Stepwise replacements in a minibinder against PhnG

The target was the phosphonate C-P lyase system protein PhnG from Eubacteriales.

Target sequence: MNRRERTAVLAGARTEEVKDAAKEIRESCEIQILKQPQKTLVMVKVRESVKKSLFYLGEVLATECMVTVNGIKGASVMAGDDFEKCISAAIIDGYLNDASNDHRAVLEKIEKLKEKQEKAREKLNRQLRKSKVNFNVMGEQ

Starting binder sequence: QSPFSQSSAQVIRFLDELEAQLAERGGSEERRRRIREVKSDLSEGKEFYVRFVDPDSLSGRARYVIEIN

Co-folded model of the target and the binder:
């Protein structure tokens, strides 16, 4: 599981699930906060197919955090204002960015979260197909 | 080093949050519909790019930019 995948899984998890995945890291590693969890804005633009210019969609409230885990940087930027989730994700990122760490326990937790999210998505898709509800279809039906 | 690893799923989460914020403020139905269209395109493989903006060059606005192609 690469950095891109695990970051997406953590963003989709519940706060307590992300905190649980970070618990042993917090207890066994030296954590330094480089940038306290704080609000930021993420601008979203989309390229128009005809003019090829970028069209402004808006700005999203997000939370950003940066830490070190035994001297290795970890960072997180997440939609919304959940500071505890954001710092926990940054801690996990720093831990997994260090190849000298044993990643197995943390990656097992993240893999279980990924499976839970996949099963929930599959269940929702089956329900939408069964009910034949068509609310601006977005991806798989 | 970028703190902002991206997947289509995570970009869609940012768009979900944007849509929720517009609904709270009474944002236009046209803009919300456009956001839903973009989420559909991302689910079908539309490419995107994330750019980090130097905080010192910000005019008090966004620090990160998601550009969807």
């Amino acid at each position: 599981m690469n950095r891109r995948e695990r970051t997406a899984v953590l963003a989709g998890a519940r706060t307590e699930e992300v905190k649980d995945a970070a618990k042993e890291i917090r207890e066994s590693c030296e954590i330094q906060i480089l940038k306290q969890p704080q609000k930021t804005l993420v601008m979203v633009k989309v390229r128009e197919s005809v003019k090829k210019s970028l069209f402004y969609l808006g700005e999203v409230l997000a939370t950003e955090c940066m830490v070190t885990v035994n001297g290795i940087k970890g960072a997180s930027v997440m939609a919304g204002d959940d500071f505890e989730k954001c710092i926990s994700a940054a801690i996990i990122d720093g831990y997994l960015n260090d190849a000298s760490n044993d990643h197995r326990a943390v990656l097992e937790k993240i893999e279980k979260l990924k499976e839970k999210q996949e099963k929930a998505r599959e269940k929702l898709n089956r329900q939408l197909r069964k009910s034949k509800v068509n609310f601006n279809v977005m991806g798989e039906q | 080093q970028s703190p902002f690893s991206q997947s289509s799923a995570q970009v869609i989460r940012f768009l979900d949050e944007l849509e929720a914020q517009l609904a709270e403020r009474g944002g236009s139905e046209e803009r919300r519909r456009r956001i839903r269209e973009v989420k559909s395109d991302l689910s079908e493989g539309k490419e995107f790019y994330v750019r980090f903006v130097d905080p010192d060059s910000l005019s008090g606005r966004a620090r990160y930019v998601i550009e969807i192609n």

All structures and outcomes described here were computed, and none was measured experimentally.

The predicted effect of Q6->M on binding was neutral relative to the parent, meaning the best design so far, initially the starting sequence. Binder loop residue Q6 had formed a backbone hydrogen bond with target R4, whereas methionine lay against target V77. Binder S2 also lost its hydrogen bond to target R3. The nonpolar contact may have offset these losses, and the parent was retained.

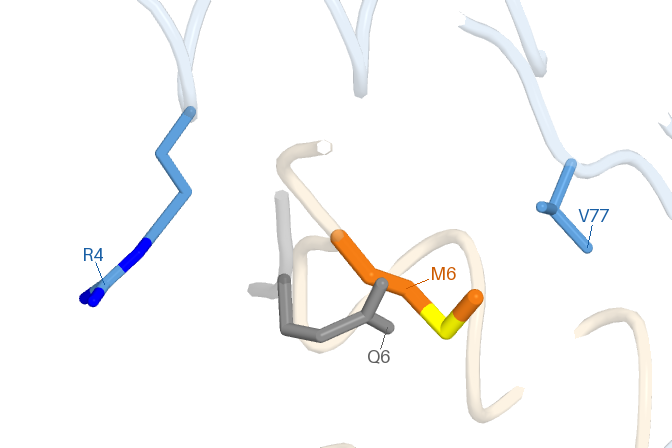
Q6->M near target R4 and V77, with the old side chain gray, the new one orange and target residues blue. These views use one predicted model apiece and draw its polar contacts as dashes; the text follows the consensus of the predictions, so the two can differ.

Judged against the parent, the R61->K variant's modelled hold was neither firmer nor looser. Lysine preserved the charge of this binder loop but not its salt bridge with target E59, suggesting that the bridge contributed little. Arginine was kept.

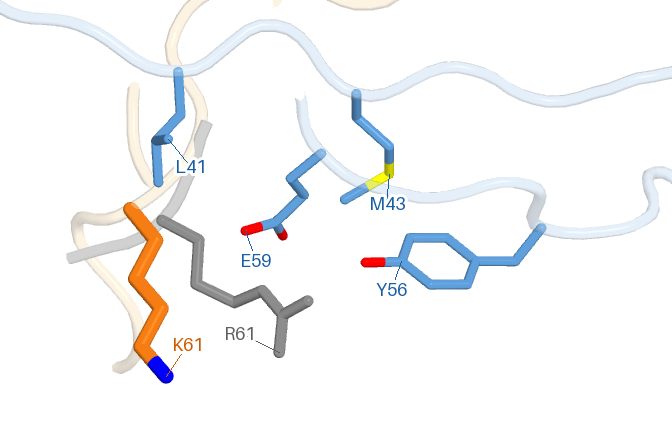
R61->K with target L41, M43, Y56 and E59.

S5->L/S40->R/I66->V was predicted to make the binder less potent and was discarded. In the binder's second strand, the shorter valine kept the backbone hydrogen bonds to target M43 and K45 but no longer reached V42. Binder L5 lost the serine's contacts with target R3 and T7, while position 40, in the second helix, made no lasting contact in either form. Poorer packing was a plausible cause, but no replacement was isolated.

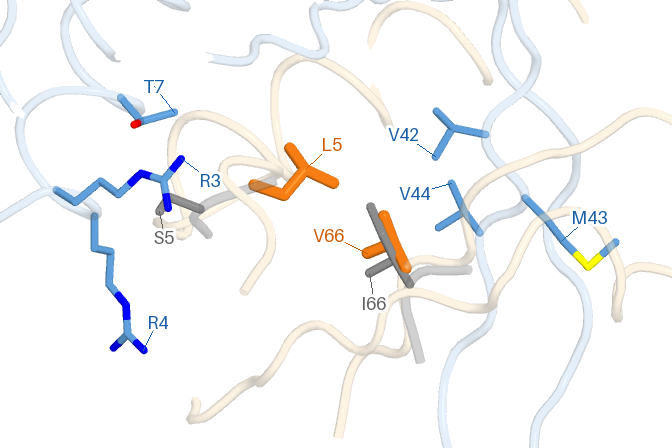
I66->V and S5->L with target R3, R4, T7, V42, M43 and V44.

With R31->I, the computed hold on the target was essentially unchanged. In the binder's second helix, hydrogen bonds to the backbone of target Y56 and L57 gave way to nonpolar contact with F55. The exchange appeared even, and the parent stood.

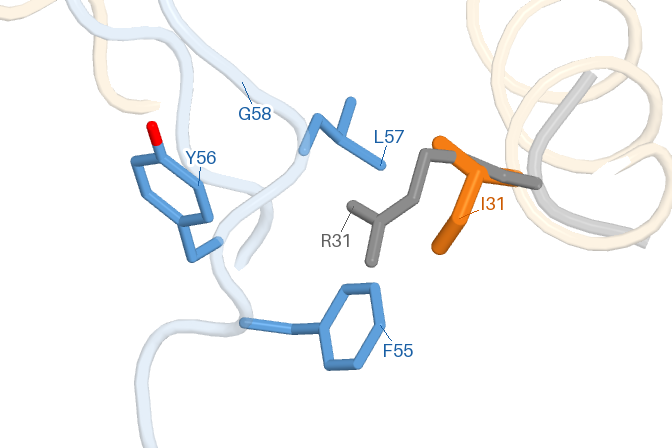
R31->I beside target F55, Y56, L57 and G58.

The modelled complex bearing S2->R/P3->E/Q6->M was likely no different in strength from the parent's. Binder R2 lost the hydrogen bond to target R3, E3 lost the proline's packing against target A75 and V77, and M6 only grazed target R4 and V77. These N-terminal contacts seemed dispensable, though the replacements were not adopted.

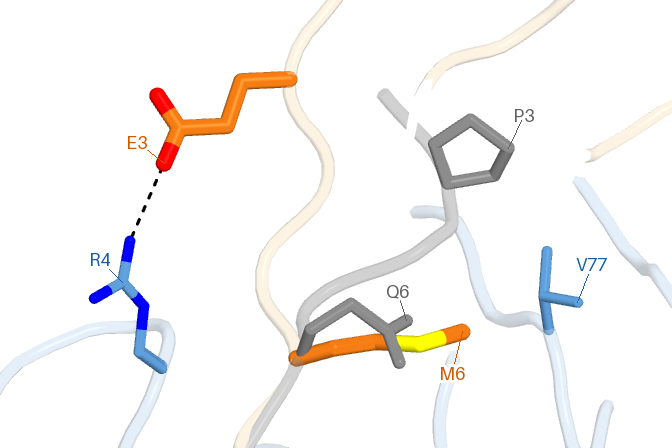
P3->E and Q6->M near target R4 and V77, with the old binder superimposed on the new pose.

The predicted effect of R31->Q/A62->G/R63->V was a reduction in binding, and the set was dropped. Binder R63 had formed a salt bridge with target E64 and backbone pairing with L41; valine kept neither, resting against target M43 instead. Binder G62 gave up contact with target L41 and M43, and Q31 lost the arginine's hydrogen bonds. Since position 31 had tolerated isoleucine, the loop preceding the second strand was the likelier source of the loss.

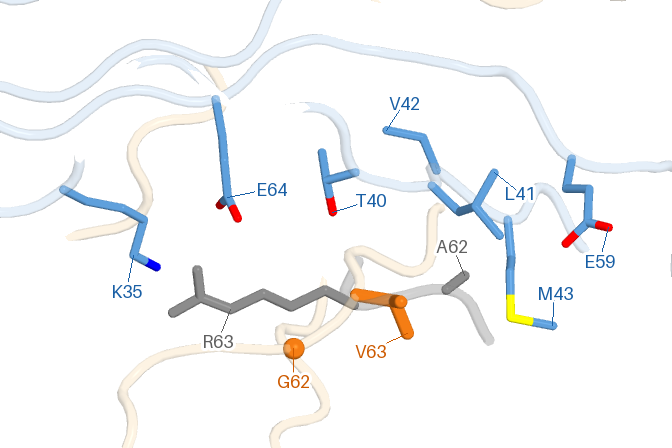
R63->V and A62->G with target K35, T40, L41, V42, M43, E59 and E64.

Against the parent, the E17->H/R61->Q/Y64->W variant's predicted grip was about the same. In the binder's first helix, H17 kept contact with target A79 but not V60, while loop residue Q61 traded the salt bridge for contact with target L41. In the second strand, W64 retained the tyrosine's contacts with target V42, V77 and E64, left T40 and added backbone pairing with L41. Gains and losses may have cancelled, and nothing was carried forward.

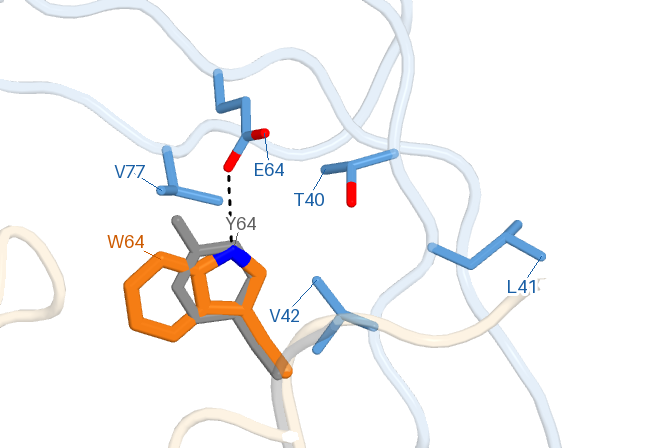
Y64->W with target T40, L41, V42, E64 and V77.

Q6->M/S40->R/Y64->W rendered the binder less potent in the prediction and was not kept. Binder W64 preserved the tyrosine's main contacts and M6 again met target V77, but binder A62 lost its packing against target L41 and M43. R40 made no stable contact. It had now appeared in two unfavorable combinations, which cast suspicion on it, although its contacts offered no explanation.

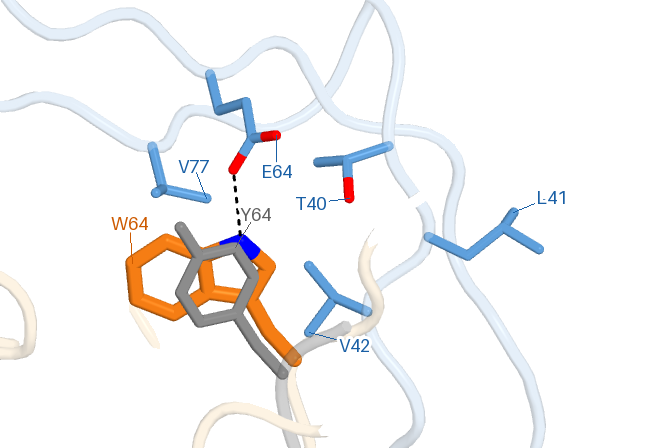
Y64->W among target T40, L41, V42, E64 and V77.

With Q1->G, the modelled hold stayed level, and glutamine remained. Either residue at the binder's N-terminus merely brushed target R3, so there was probably little to lose.

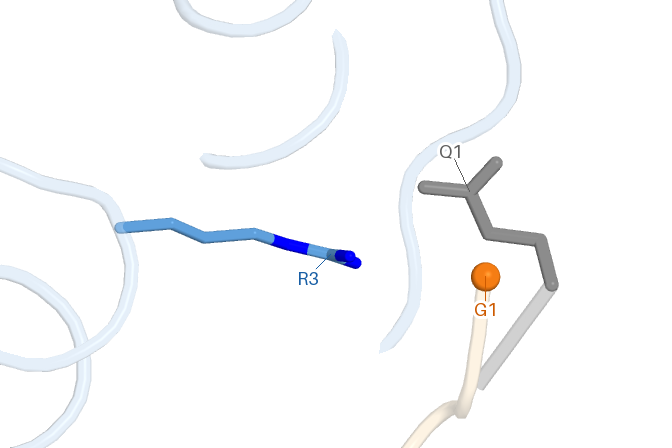
Q1->G beside target R3.

The computed complex bearing L18->Y was likely looser than the parent's, so leucine was retained. In the binder's first helix, tyrosine kept the contacts with target L57, G58 and V60 and added a hydrogen bond to the L57 backbone; elsewhere, the bond from binder S2 to target R3 disappeared. These changes did not readily explain the decline, though the larger, more polar ring may have fitted this nonpolar site less well.

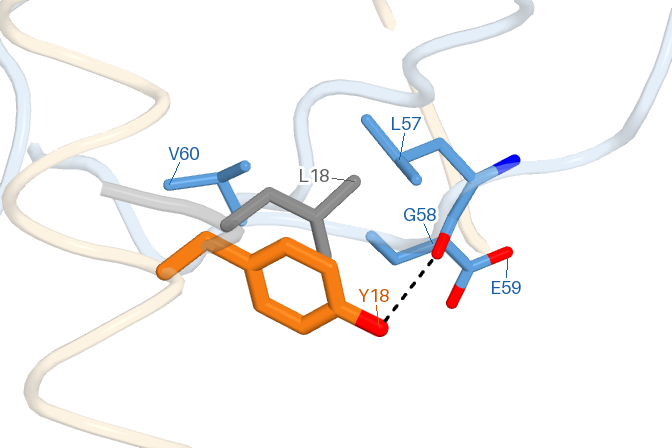
L18->Y with target L57, G58, E59 and V60.

The predicted effect of P3->D/V38->P/I68->S was a large reduction in binding, and the variant was rejected. It could not be placed reliably on the target, leaving its contacts unknown. In the parent, binder V38 and I68 both lay against target V46, and I68 paired with the backbone of target K45 and R47. Proline may have disrupted the second helix while serine removed hydrophobic bulk from the strand. Position 3 had already tolerated an acidic residue and was less suspect.

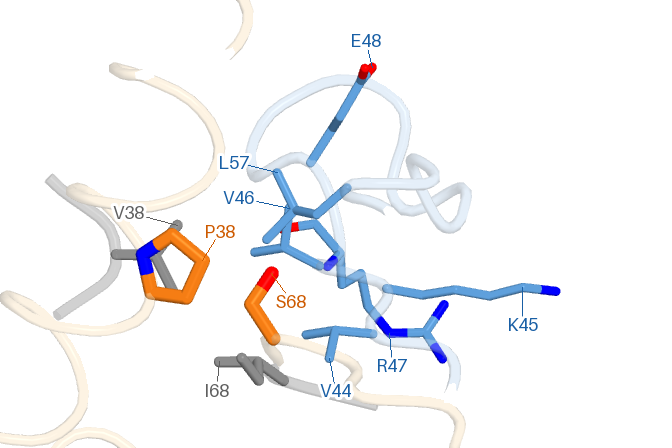
I68->S and V38->P with target V44, K45, V46, R47, E48 and L57, the variant overlaid on the earlier design's pose.

Compared with the parent, the S2->D variant's computed hold was no firmer or looser, and serine stayed. Binder D2 kept the backbone hydrogen bond to target R3 but formed no salt bridge with it. New backbone pairing between binder P3 and target V77 brought no evident benefit.

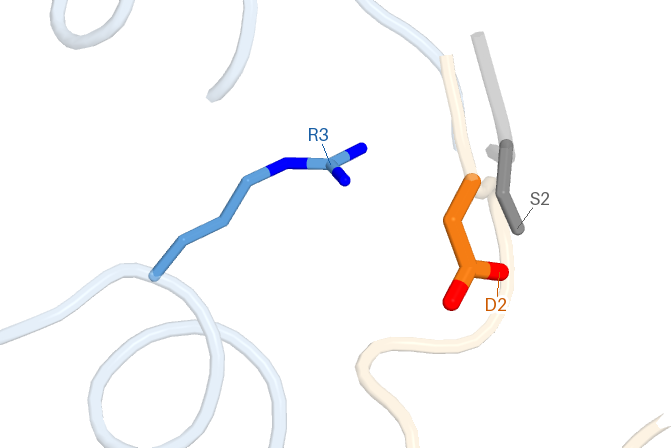
S2->D beside target R3.

R34->Y was predicted to leave the binder equally potent and was not adopted. Arginine in the binder's second helix had only skimmed target V46, E48 and L57, whereas tyrosine settled against L57. This added packing was apparently too modest to matter.

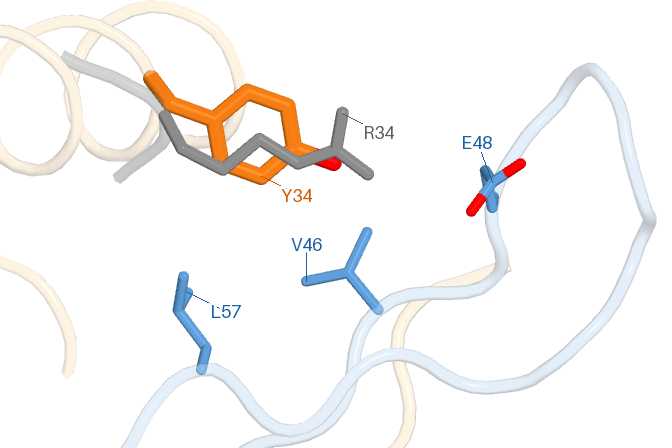
R34->Y with target V46, E48 and L57.

With F4->Q/R36->E/Y64->F, the modelled hold loosened, and the parent was kept. Binder F64 maintained the ring's packing but, lacking a hydroxyl, lost the hydrogen bond to target E64. Binder Q4 lost the phenylalanine's contact with target V77, and helix position 36 stayed clear of the target. Either lost interaction could have contributed, as could the charge reversal.

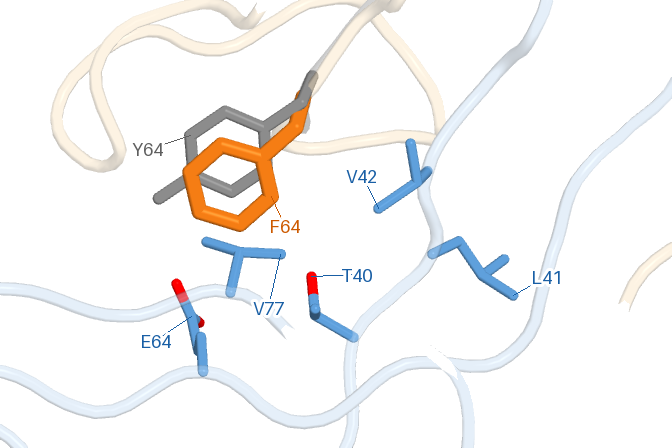
Y64->F with target T40, L41, V42, E64 and V77.

The predicted complex bearing S5->P/E17->L/S57->E was likely tighter than the parent's, and this variant became the new parent. Binder L17 placed a hydrophobic side chain against target V60 and A79, where a charged one had been. Binder loop residue E57 formed a salt bridge with target K45 that serine could not, and P5 kept the contacts with target R3 and T7. Binder Q21 also gained a hydrogen bond to the backbone of target E59. Better matching of both nonpolar surface and charge probably helped, but the individual contributions were not resolved.

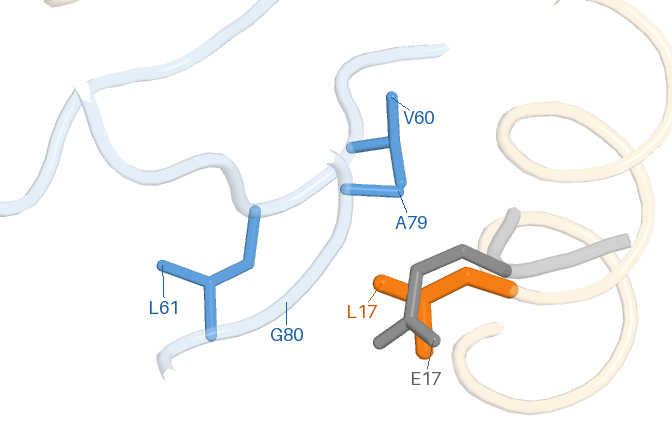
E17->L with target V60, L61, A79 and G80.

The predicted effect of Y64->W, judged against this new parent, was an improvement, and it was carried forward. Tryptophan kept the packing against target V42 and V77, the backbone pairing with M43 and the hydrogen bond to E64, which its indole NH could supply, but lost contact with T40. Binder F4 gained contact with target V42 and P3 with A75, suggesting that the larger ring helped seat the N-terminal loop. Earlier combinations containing W64 had brought no gain, so its benefit may have been masked or may have depended on the new background.

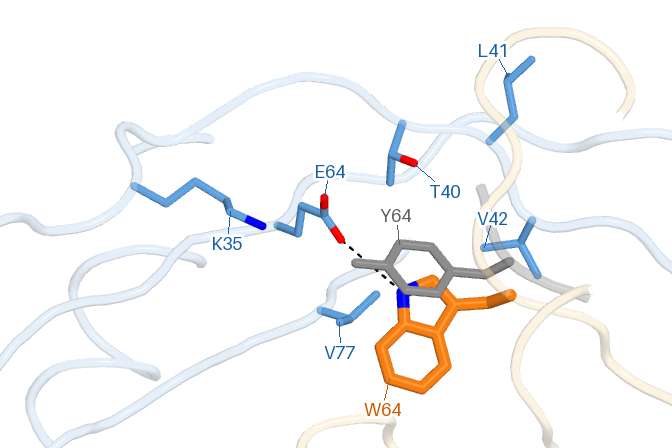
Y64->W with target K35, T40, L41, V42, E64 and V77.

The best design overall carried S5->P/E17->L/S57->E/Y64->W. It was predicted to bind far better than the starting design, with a confidently modelled interface.

Final binder sequence: QSPFPQSSAQVIRFLDLLEAQLAERGGSEERRRRIREVKSDLSEGKEFYVRFVDPDELSGRARWVIEIN

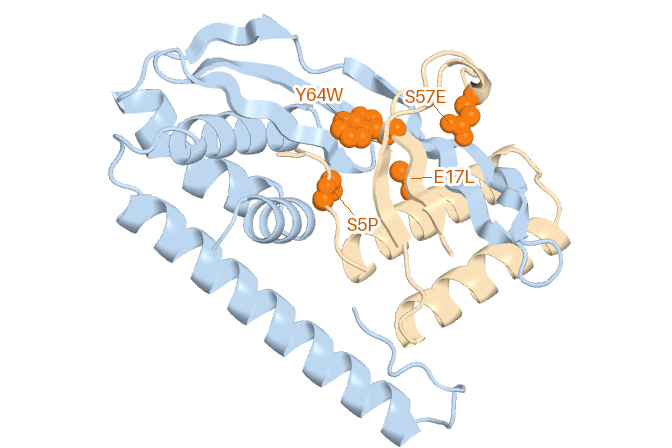
The whole final complex, with the target pale blue, the binder pale orange and side chains that differ from the start as orange spheres.

Overall, the predictions favored a binder whose residues 63 to 68 paired backbone to backbone with the target strand from L41 to R47. Hydrophobic side chains flanked this pairing, with binder I66 against target V42 and binder V38 and I68 against target V46. Position 64 suited an aromatic hydrogen-bond donor, preferably tryptophan in the final background, that covered target V42 and V77 while reaching E64. Binder F14, L17 and L18 supplied a nonpolar helix face around target V60, and the favored charge pairs were binder E57 with target K45 and binder R63 with target E64.

The replacements tried at binder positions 1, 2, 3, 6, 31, 34 and 61 offered no predicted gain. The clearest one to avoid was tyrosine at 18. Proline at 38, arginine at 40, smaller residues at 62, 63, 66 or 68, and loss of the ring at 4 or the donor at 64 also accompanied weaker predicted binding, although these were seen only in combinations.